Recognition of a DUF4926 protein by an antibody Fv

The starting design is an antibody Fv whose loops sit against a DUF4926 domain-containing protein from Planctomycetaceae. All structures and binding outcomes here are computed, and none has been tested by experiment.

Target: MGKKASSTIKAGSNIQVKEGICVPEFPEISCEGWTGMVVEVRGKKVSERTYILEWDDETEQKMPAAYKSQCEEQGLFFKMACLPGDALTLLEG

Starting design: VH: QITLKESGPTLVKPTQTLTLTCTFSGFSLNEPGILDSWIRQPPGKALEWLASIAVKDKTNNNPSLKSRLTVTKDTSKNQVVLTMTNMDPVDTATYYCARMSRSPYPLGDEGVWGQGTLVTVSS VL: DIQMTQSPSSLSTSVGDRVTITCRASQGILYYLAWYQQKPGKAPKLLIYAIDSLQSGVASRFSGSGSGTDFTFTISSLQPEDVATYFCQQAFNFPFTFGQGTKLEIK

Modelled complex:
Amino acid sequence: MGKKASSTIKAGSNIQVKEGICVPEFPEISCEGWTGMVVEVRGKKVSERTYILEWDDETEQKMPAAYKSQCEEQGLFFKMACLPGDALTLLEG
Amino acid sequence: QITLKESGPTLVKPTQTLTLTCTFSGFSLNEPGILDSWIRQPPGKALEWLASIAVKDKTNNNPSLKSRLTVTKDTSKNQVVLTMTNMDPVDTATYYCARMSRSPYPLGDEGVWGQGTLVTVSS
Amino acid sequence: DIQMTQSPSSLSTSVGDRVTITCRASQGILYYLAWYQQKPGKAPKLLIYAIDSLQSGVASRFSGSGSGTDFTFTISSLQPEDVATYFCQQAFNFPFTFGQGTKLEIK
């Protein structure tokens, strides 16, 4: 059994949202299992970092119509999001 | 260069309707993730967000004032218009328009404010 | 509504000193925290967005930090032109709300 290499979520990383996570801005809407790519990492301390994400086409196609509507109505762009690191799983290729 | 400028009356009487216009120069009004907003500041007091208008003319109004506020946009004139009914002396404030975003990521034009216009409500 | 509580309400200090202003939200606001500078008779000027991101054209002596509900604004070395009132603002939920402000003066 080999040790895994250290995993660090960085710009360009592919990610999946963990089980039980809801959209922070709309807590009634689940984003569990949504996938995409990290566009930008913000913050210096790892425990305080936030991750700017761009959702992939598969995720965009399955997004609830309610999420897209709420984003448009409230000045958010539904193709992108910001989540903390503890909501994300790194997808290795 | 992006600029915003408020225009409208500087003195209104109690019960009158205030109409303020924000004229934008140097960009389009229909950008995703942008909230074109009205904010006021009574003399010596904190800023108070009033309302925002997003793409497809979707508005969000401060619930404490919601029945008094209407925000519209006229893309042909690059203008956003605030209408506020039943003015009262407590509504005396400097009124600003500003380009804002809820997004935690940069979208270009956000953070730009007009110079503001003082509106006095007095009998 | 999310209440934004700033501390202190006023501060008087010397040129060259480090200035620290705190802001507490009544609930978690994630990363939707901005800091503004306002001089008398002028519109607010955005200094910092998303907790710690410096707006274009803003001097590097300004910085922000924090998470969740507790946020800090810092001027590393106070300059005379920094005399102003400083406000925090949340954009997590409508209505957007501002702190009451911190008036910064030079001794």
């Amino acid at each position: 059994m080999g040790k895994k290499a250290s995993s660090t979520i960085k710009a360009g990383s592919n990610i999946q949202v963990k089980e039980g996570i809801c959209v922070p801005e709309f807590p009634e809407i689940s984003c569990e299992g949504w996938t995409g790519m990290v566009v930008e990492v913000r913050g210096k301390k790892v425990s305080e970092r936030t991750y700017i994400l761009e959702w992939d086409d598969e995720t965009e196609q399955k997004m609830p119509a309610a999420y897209k509507s709420q984003c448009e109505e409230q000045g958010l762009f539904f193709k992108m999001a910001c989540l903390p690191g503890d909501a994300l799983t790194l997808l290795e290729g | 260069q992006i600029t915003l400028k408020e225009s409208g009356p500087t003195l209104v009487k109690p019960t009158q309707t205030l109409t303020l216009t924000c004229t934008f120069s140097g960009f389009s009004l229909n950008e995703p993730g942008i909230l074109d907003s009205w904010i006021r500041q009574p003399p010596g007091k904190a800023l108070e967000w009033l309302a925002s208008i997003a793409v497809k003319d979707k508005t969000n109004n401060n619930p404490s004032l919601k029945s008094r506020l209407t925000v519209t946009k006229d893309t042909s004139k690059n203008q956003v218009v605030l209408t506020m009914t039943n003015m009262d002396p407590v509504d005396t404030a400097t009124y600003y328009c500003a380009r804002m975003s809820r997004s935690p990521y940069p979208l270009g034009d956000e953070g730009v404010w007009g110079q503001g216009t003082l509106v006095t409500v007095s009998s | 509504d999310i209440q934004m509580t700033q501390s202190p309400s006023s501060l008087s200090t010397s040129v060259g000193d480090r200035v620290t202003i705190t802001c507490r939200a009544s609930q978690g606001i994630l990363y939707y925290l901005a800091w503004y500078q306002q001089k008398p008779g002028k519109a607010p000027k955005l200094l910092i967005y998303a907790i710690d991101s410096l707006q274009s054209g803003v001097a590097s002596r300004f910085s922000g930090s924090g998470s969740g509900t507790d946020f800090t604004f810092t001027i590393s070395s106070l300059q005379p032109e920094d005399v102003a009132t400083y406000f925090c603002q949340q954009a997590f939920n409508f209505p957007f709300t501002f702190g009451q402000g911190t008036k910064l003066e030079i001794k």

Numbering is sequential along each chain, and residues not marked heavy-chain or light-chain belong to the target. The heavy chain covers E72 through L76 and reaches the strand residues I52 and M80. The light chain meets P24, E25, R42, Q74 and C82. This design is the first running best, and a change carries forward only when its design takes that place.

If R to W at heavy-chain position 102 and Y to D at light-chain position 49 are introduced, the predicted verdict is severe impairment. The arginine, in CDR-H3, hydrogen-bonds to Q74 and lies against L76, while the framework tyrosine has no stable contact. The variant cannot be placed reliably, and this design alone cannot separate the changes.

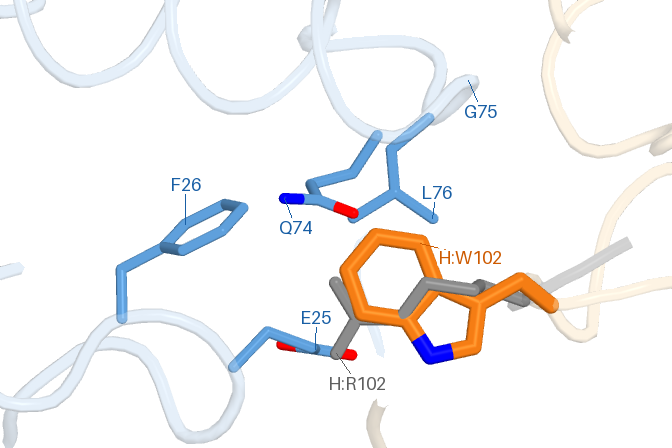
R to W at heavy-chain position 102 near Q74 and L76, with the old side chain gray, the new one orange and target residues blue. In every panel, a dashed line is a polar contact in that particular model; the discussion ignores those that don't recur across predictions.

Introduced into the binder, S to F at heavy-chain position 103 gives a predicted affinity that is conserved. The serine, in CDR-H3, grazes G75, whereas phenylalanine rests on M80 and A81. The added nonpolar contact brings no evident benefit.

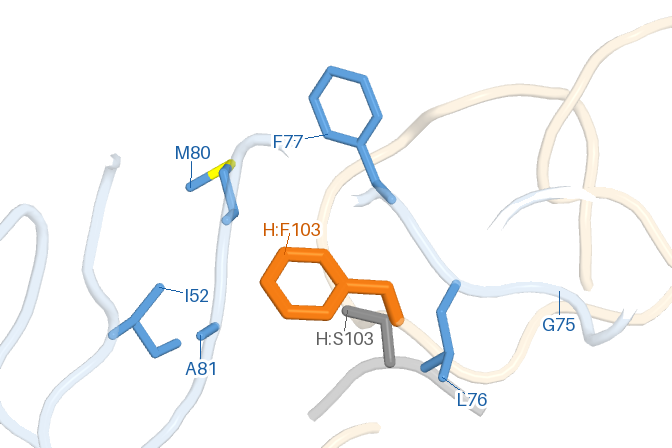
S to F at heavy-chain position 103, with G75, M80 and A81.

With L to G at heavy-chain position 35, modeled binding underperforms the running best. This CDR-H1 leucine sits against Q74 and G75, and glycine gives up that contact. The loss apparently outweighs new contacts from heavy-chain Y105 to A81 and the M80 backbone.

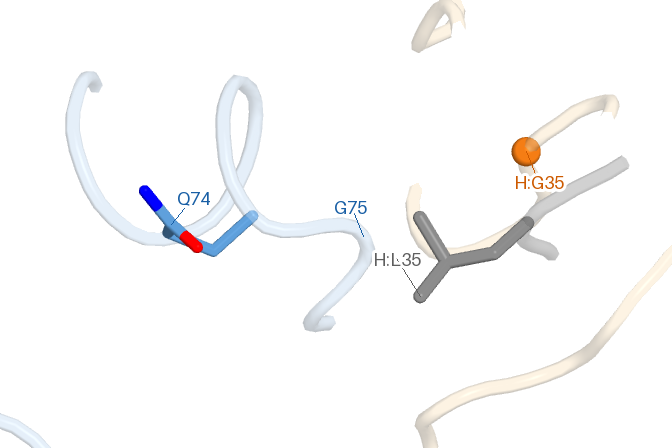
L to G at heavy-chain position 35, with Q74 and G75.

With Y to D at light-chain position 49 alone, affinity is estimated to be close to that of the running best. Neither residue engages the target steadily. This points to the tryptophan at heavy-chain position 102 as the cause of the earlier impairment, perhaps because a rigid ring cannot stand in for a flexible hydrogen-bond donor.

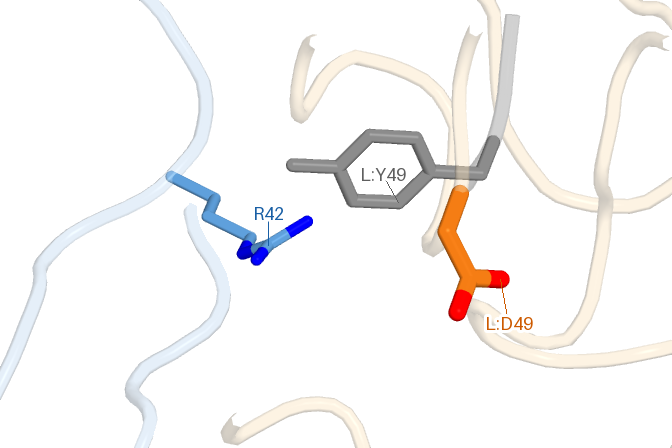
Y to D at light-chain position 49, with R42.

Versus the running best, the design with Y to F at heavy-chain position 105 and P to L at heavy-chain position 106 is predicted to bind about equally well. Phenylalanine keeps the contact with M80 but loses I52, while leucine reaches F77 where proline had no steady partner. Heavy-chain S103 also gains a backbone hydrogen bond with G75. Gains and losses within CDR-H3 may cancel.

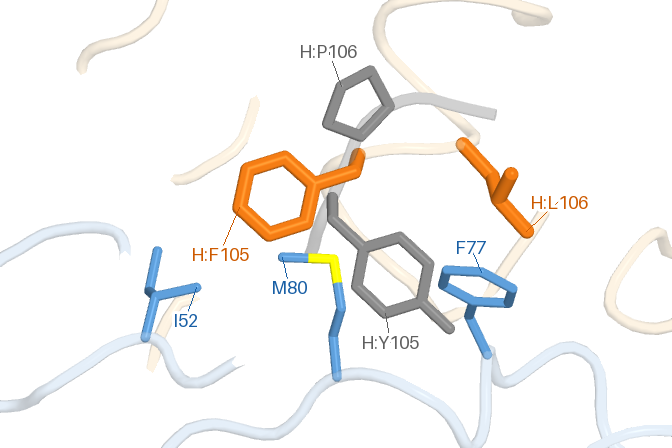
Y to F and P to L at heavy-chain positions 105 and 106, with I52, F77 and M80, the old binder laid onto the new pose.

Given L to N at heavy-chain position 35, binding is expected to improve. Leucine's packing on Q74 and G75 gives way to a hydrogen bond with the G75 backbone. Glycine leaves its backbone accessible, which probably suits a compact amide as a partner. Packing also appears between heavy-chain K56 and E72, heavy-chain P104 and A81, and light-chain L30 and E25. This design becomes the running best.

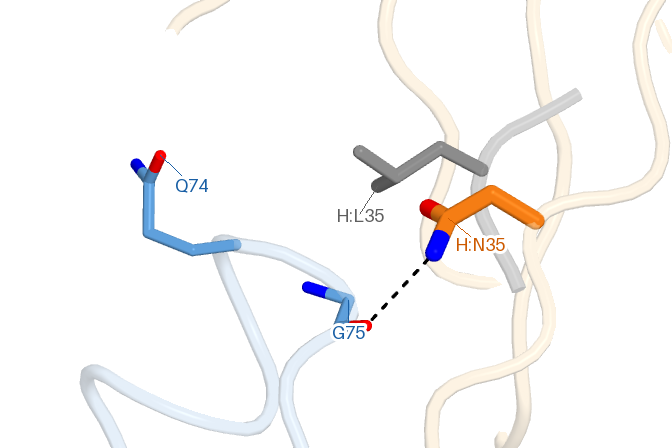
L to N at heavy-chain position 35, with Q74 and G75.

If Y to L at light-chain position 31 is introduced, binding is predicted to stay about the same. Either side chain rests on C82 from CDR-L1, suggesting that this contact needs neither a ring nor a hydroxyl.

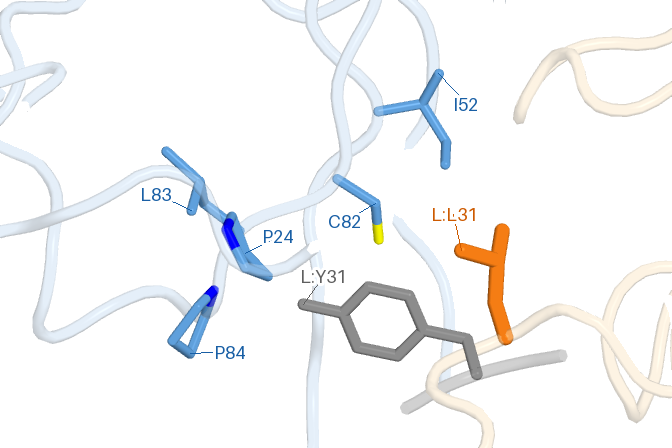
Y to L at light-chain position 31, with P24, I52 and C82.

Introduced into the binder, E to F at heavy-chain position 110 gives a computed affinity that is badly compromised. The glutamate, in CDR-H3, has no lasting target contact, and the variant finds no dependable pose. Contacts do not explain the loss, though an effect on loop shape is possible.

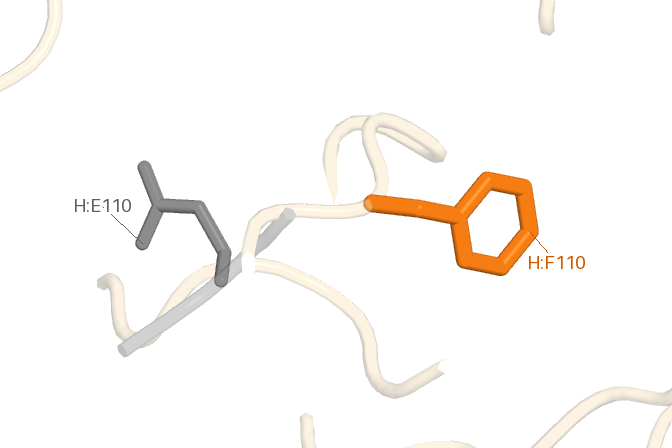
E to F at heavy-chain position 110, laid onto the earlier design's pose, with no target residue close enough to draw.

With V to P at heavy-chain position 55, modeled binding parallels the running best. This CDR-H2 valine touches E72 in the starting design but no longer does so steadily. Proline makes no stable contact either, so little seems to be at stake.

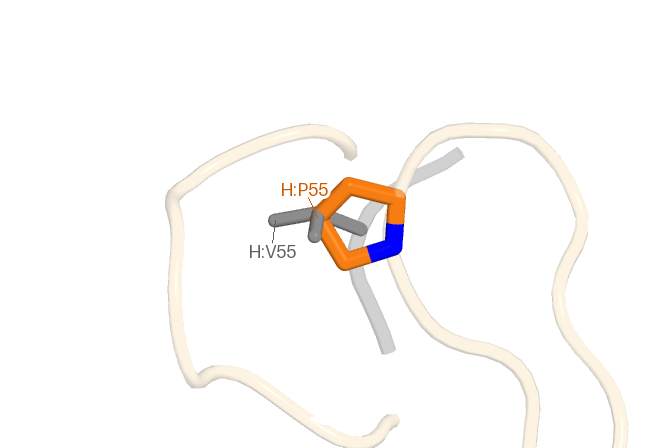
V to P at heavy-chain position 55, with no target residue close enough to draw.

With K to H at heavy-chain position 58 and E to S at heavy-chain position 110, affinity is estimated to be higher than that of the running best. The lysine, in CDR-H2, only brushes the helical residues E72 and E73, whereas histidine settles against both. Serine, like the glutamate it replaces, has no steady target contact. The ring's packing is a plausible cause, but neither change is tested alone. Both carry forward in the new running best.

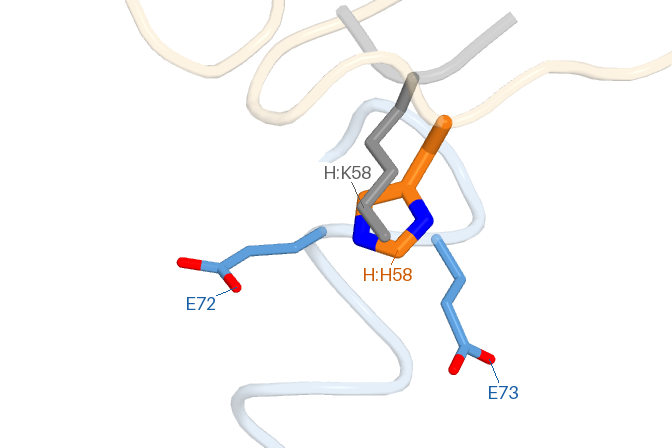
K to H at heavy-chain position 58, with E72 and E73.

Versus the running best, the design with G to A at heavy-chain position 33 is predicted to be the weaker binder. Glycine, in CDR-H1, skims G75, L76 and F77, and alanine presses on L76 and F77. Light-chain Y31 gains contact with I52, but heavy-chain H58 loses E72. The added methyl may nudge the binder out of its better fit.

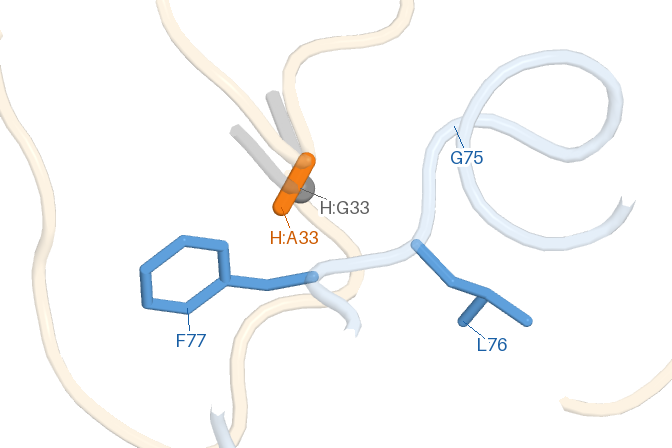
G to A at heavy-chain position 33, with G75, L76 and F77.

Given Y to R at heavy-chain position 105, improved binding is expected. In the running best, tyrosine lies on V39, I52 and M80. Arginine retains I52 and M80, hydrogen-bonds to the V39 backbone and forms a salt bridge with E40. Its aliphatic stem and charged tip appear to match a nonpolar patch with an acidic rim. This design becomes the running best.

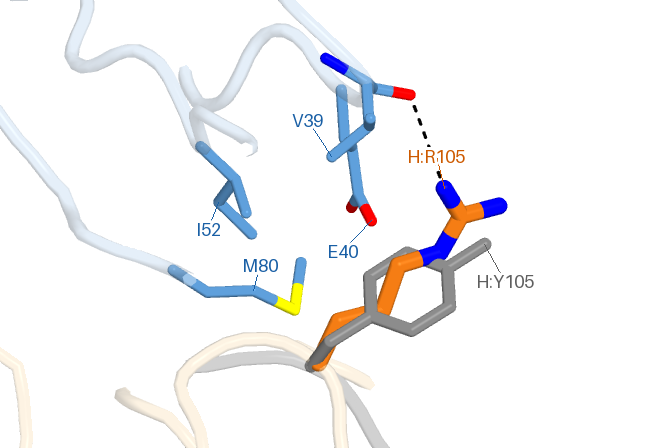
Y to R at heavy-chain position 105, with V39, E40, I52 and M80.

If Y to A at light-chain position 32 is introduced, the predicted verdict is impairment. This CDR-L1 tyrosine hydrogen-bonds to E25 and rests against E25 and L76. Alanine seems too short to do either, and light-chain L30 also loses its contact with E25.

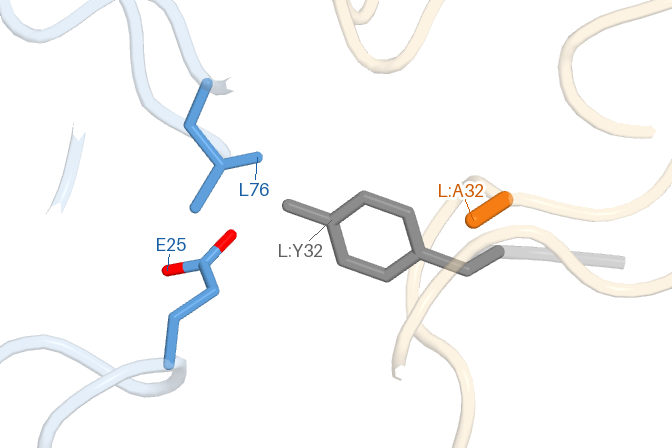
Y to A at light-chain position 32, with E25 and L76.

Introduced into the binder, N to Q at heavy-chain position 60 leaves the computed affinity about the same. Both amides hydrogen-bond from CDR-H2 to the E73 backbone, so the extra length appears to be tolerated.

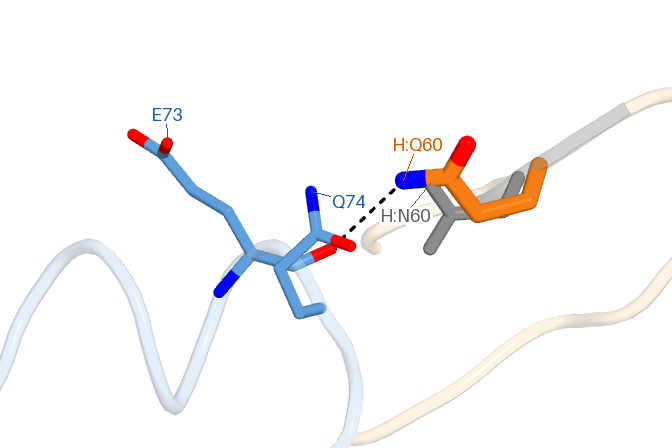
N to Q at heavy-chain position 60, with E73 and Q74.

With F to N at light-chain position 92, modeled binding parallels the running best. The ring, in CDR-L3, leans on E25, whereas asparagine finds no steady partner. Either that contact matters little or new packing between heavy-chain R102 and G75 compensates.

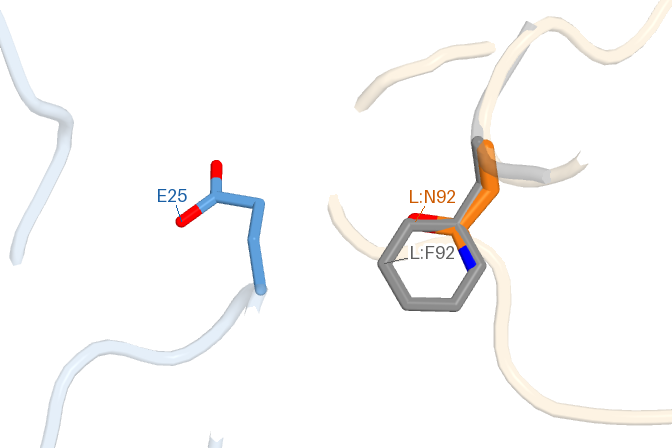
F to N at light-chain position 92, with E25.

With N to Y at heavy-chain position 35, affinity is estimated to be far lower than that of the running best. The hydrogen bond to the G75 backbone disappears and tyrosine hardly meets that residue, although heavy-chain V55 regains E72. Taken with glycine and leucine, this suggests a site that rewards a modest side chain, ideally one able to bond to the backbone.

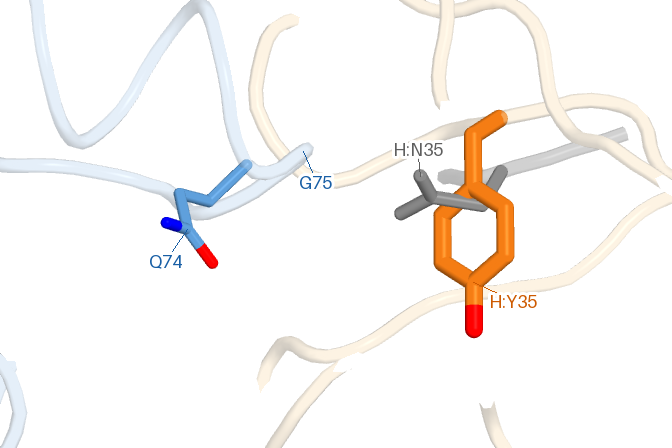
N to Y at heavy-chain position 35, with Q74 and G75.

Versus the running best, the design with P to G at heavy-chain position 32 and L to D at light-chain position 30 is predicted to be the weaker binder. In CDR-H1, glycine keeps little of proline's contact with F77. In CDR-L1, leucine's packing on P24 and E25 gives way to a negative charge beside E25. Lost packing and repulsion may both contribute, but their shares are unknown.

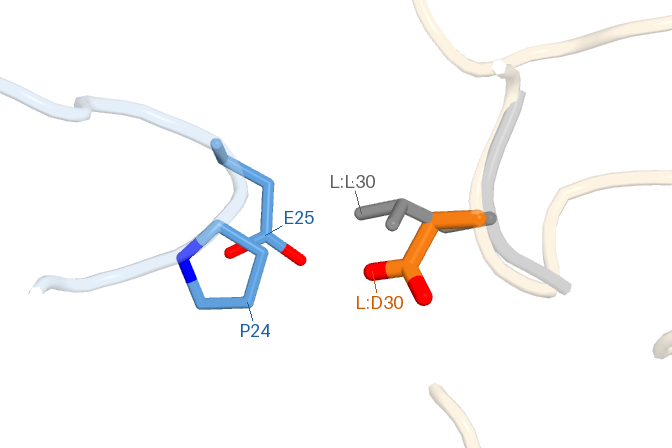
L to D at light-chain position 30, with P24 and E25.

The best design overall carries the heavy-chain changes L to N at position 35, K to H at 58, Y to R at 105 and E to S at 110. It is predicted to bind far better than the start, and its interface is modeled with confidence.

Final design: VH: QITLKESGPTLVKPTQTLTLTCTFSGFSLNEPGINDSWIRQPPGKALEWLASIAVKDHTNNNPSLKSRLTVTKDTSKNQVVLTMTNMDPVDTATYYCARMSRSPRPLGDSGVWGQGTLVTVSS VL: DIQMTQSPSSLSTSVGDRVTITCRASQGILYYLAWYQQKPGKAPKLLIYAIDSLQSGVASRFSGSGSGTDFTFTISSLQPEDVATYFCQQAFNFPFTFGQGTKLEIK

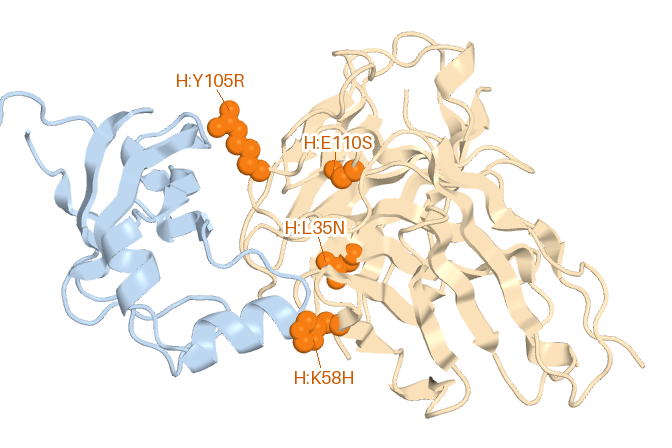
The whole final complex, with the target pale blue, the binder pale orange and side chains that differ from the start as orange spheres.

For this target, the predictions favor polar side chains that reach its backbone: a compact amide at heavy-chain position 35 for G75, either amide at heavy-chain 60 for E73, and arginine at heavy-chain 102 for Q74. They favor arginine at heavy-chain 105 to cover I52 and M80 while pairing with E40, and tyrosine at light-chain 32 for E25. Heavy-chain K56 pairs with E72 and light-chain D52 with R42, while heavy-chain H58 lies on the helix, favored at least in company with heavy-chain S110.

The predictions disfavor glycine or tyrosine at heavy-chain 35, even a methyl at heavy-chain 33, phenylalanine at heavy-chain 110 and truncation of light-chain Y32. On less direct evidence, they also disfavor tryptophan at heavy-chain 102, and an acid beside E25 combined with loss of heavy-chain P32. Added packing alone does not reliably raise predicted affinity; the clearest gains come with a well-placed hydrogen bond or complementary charge.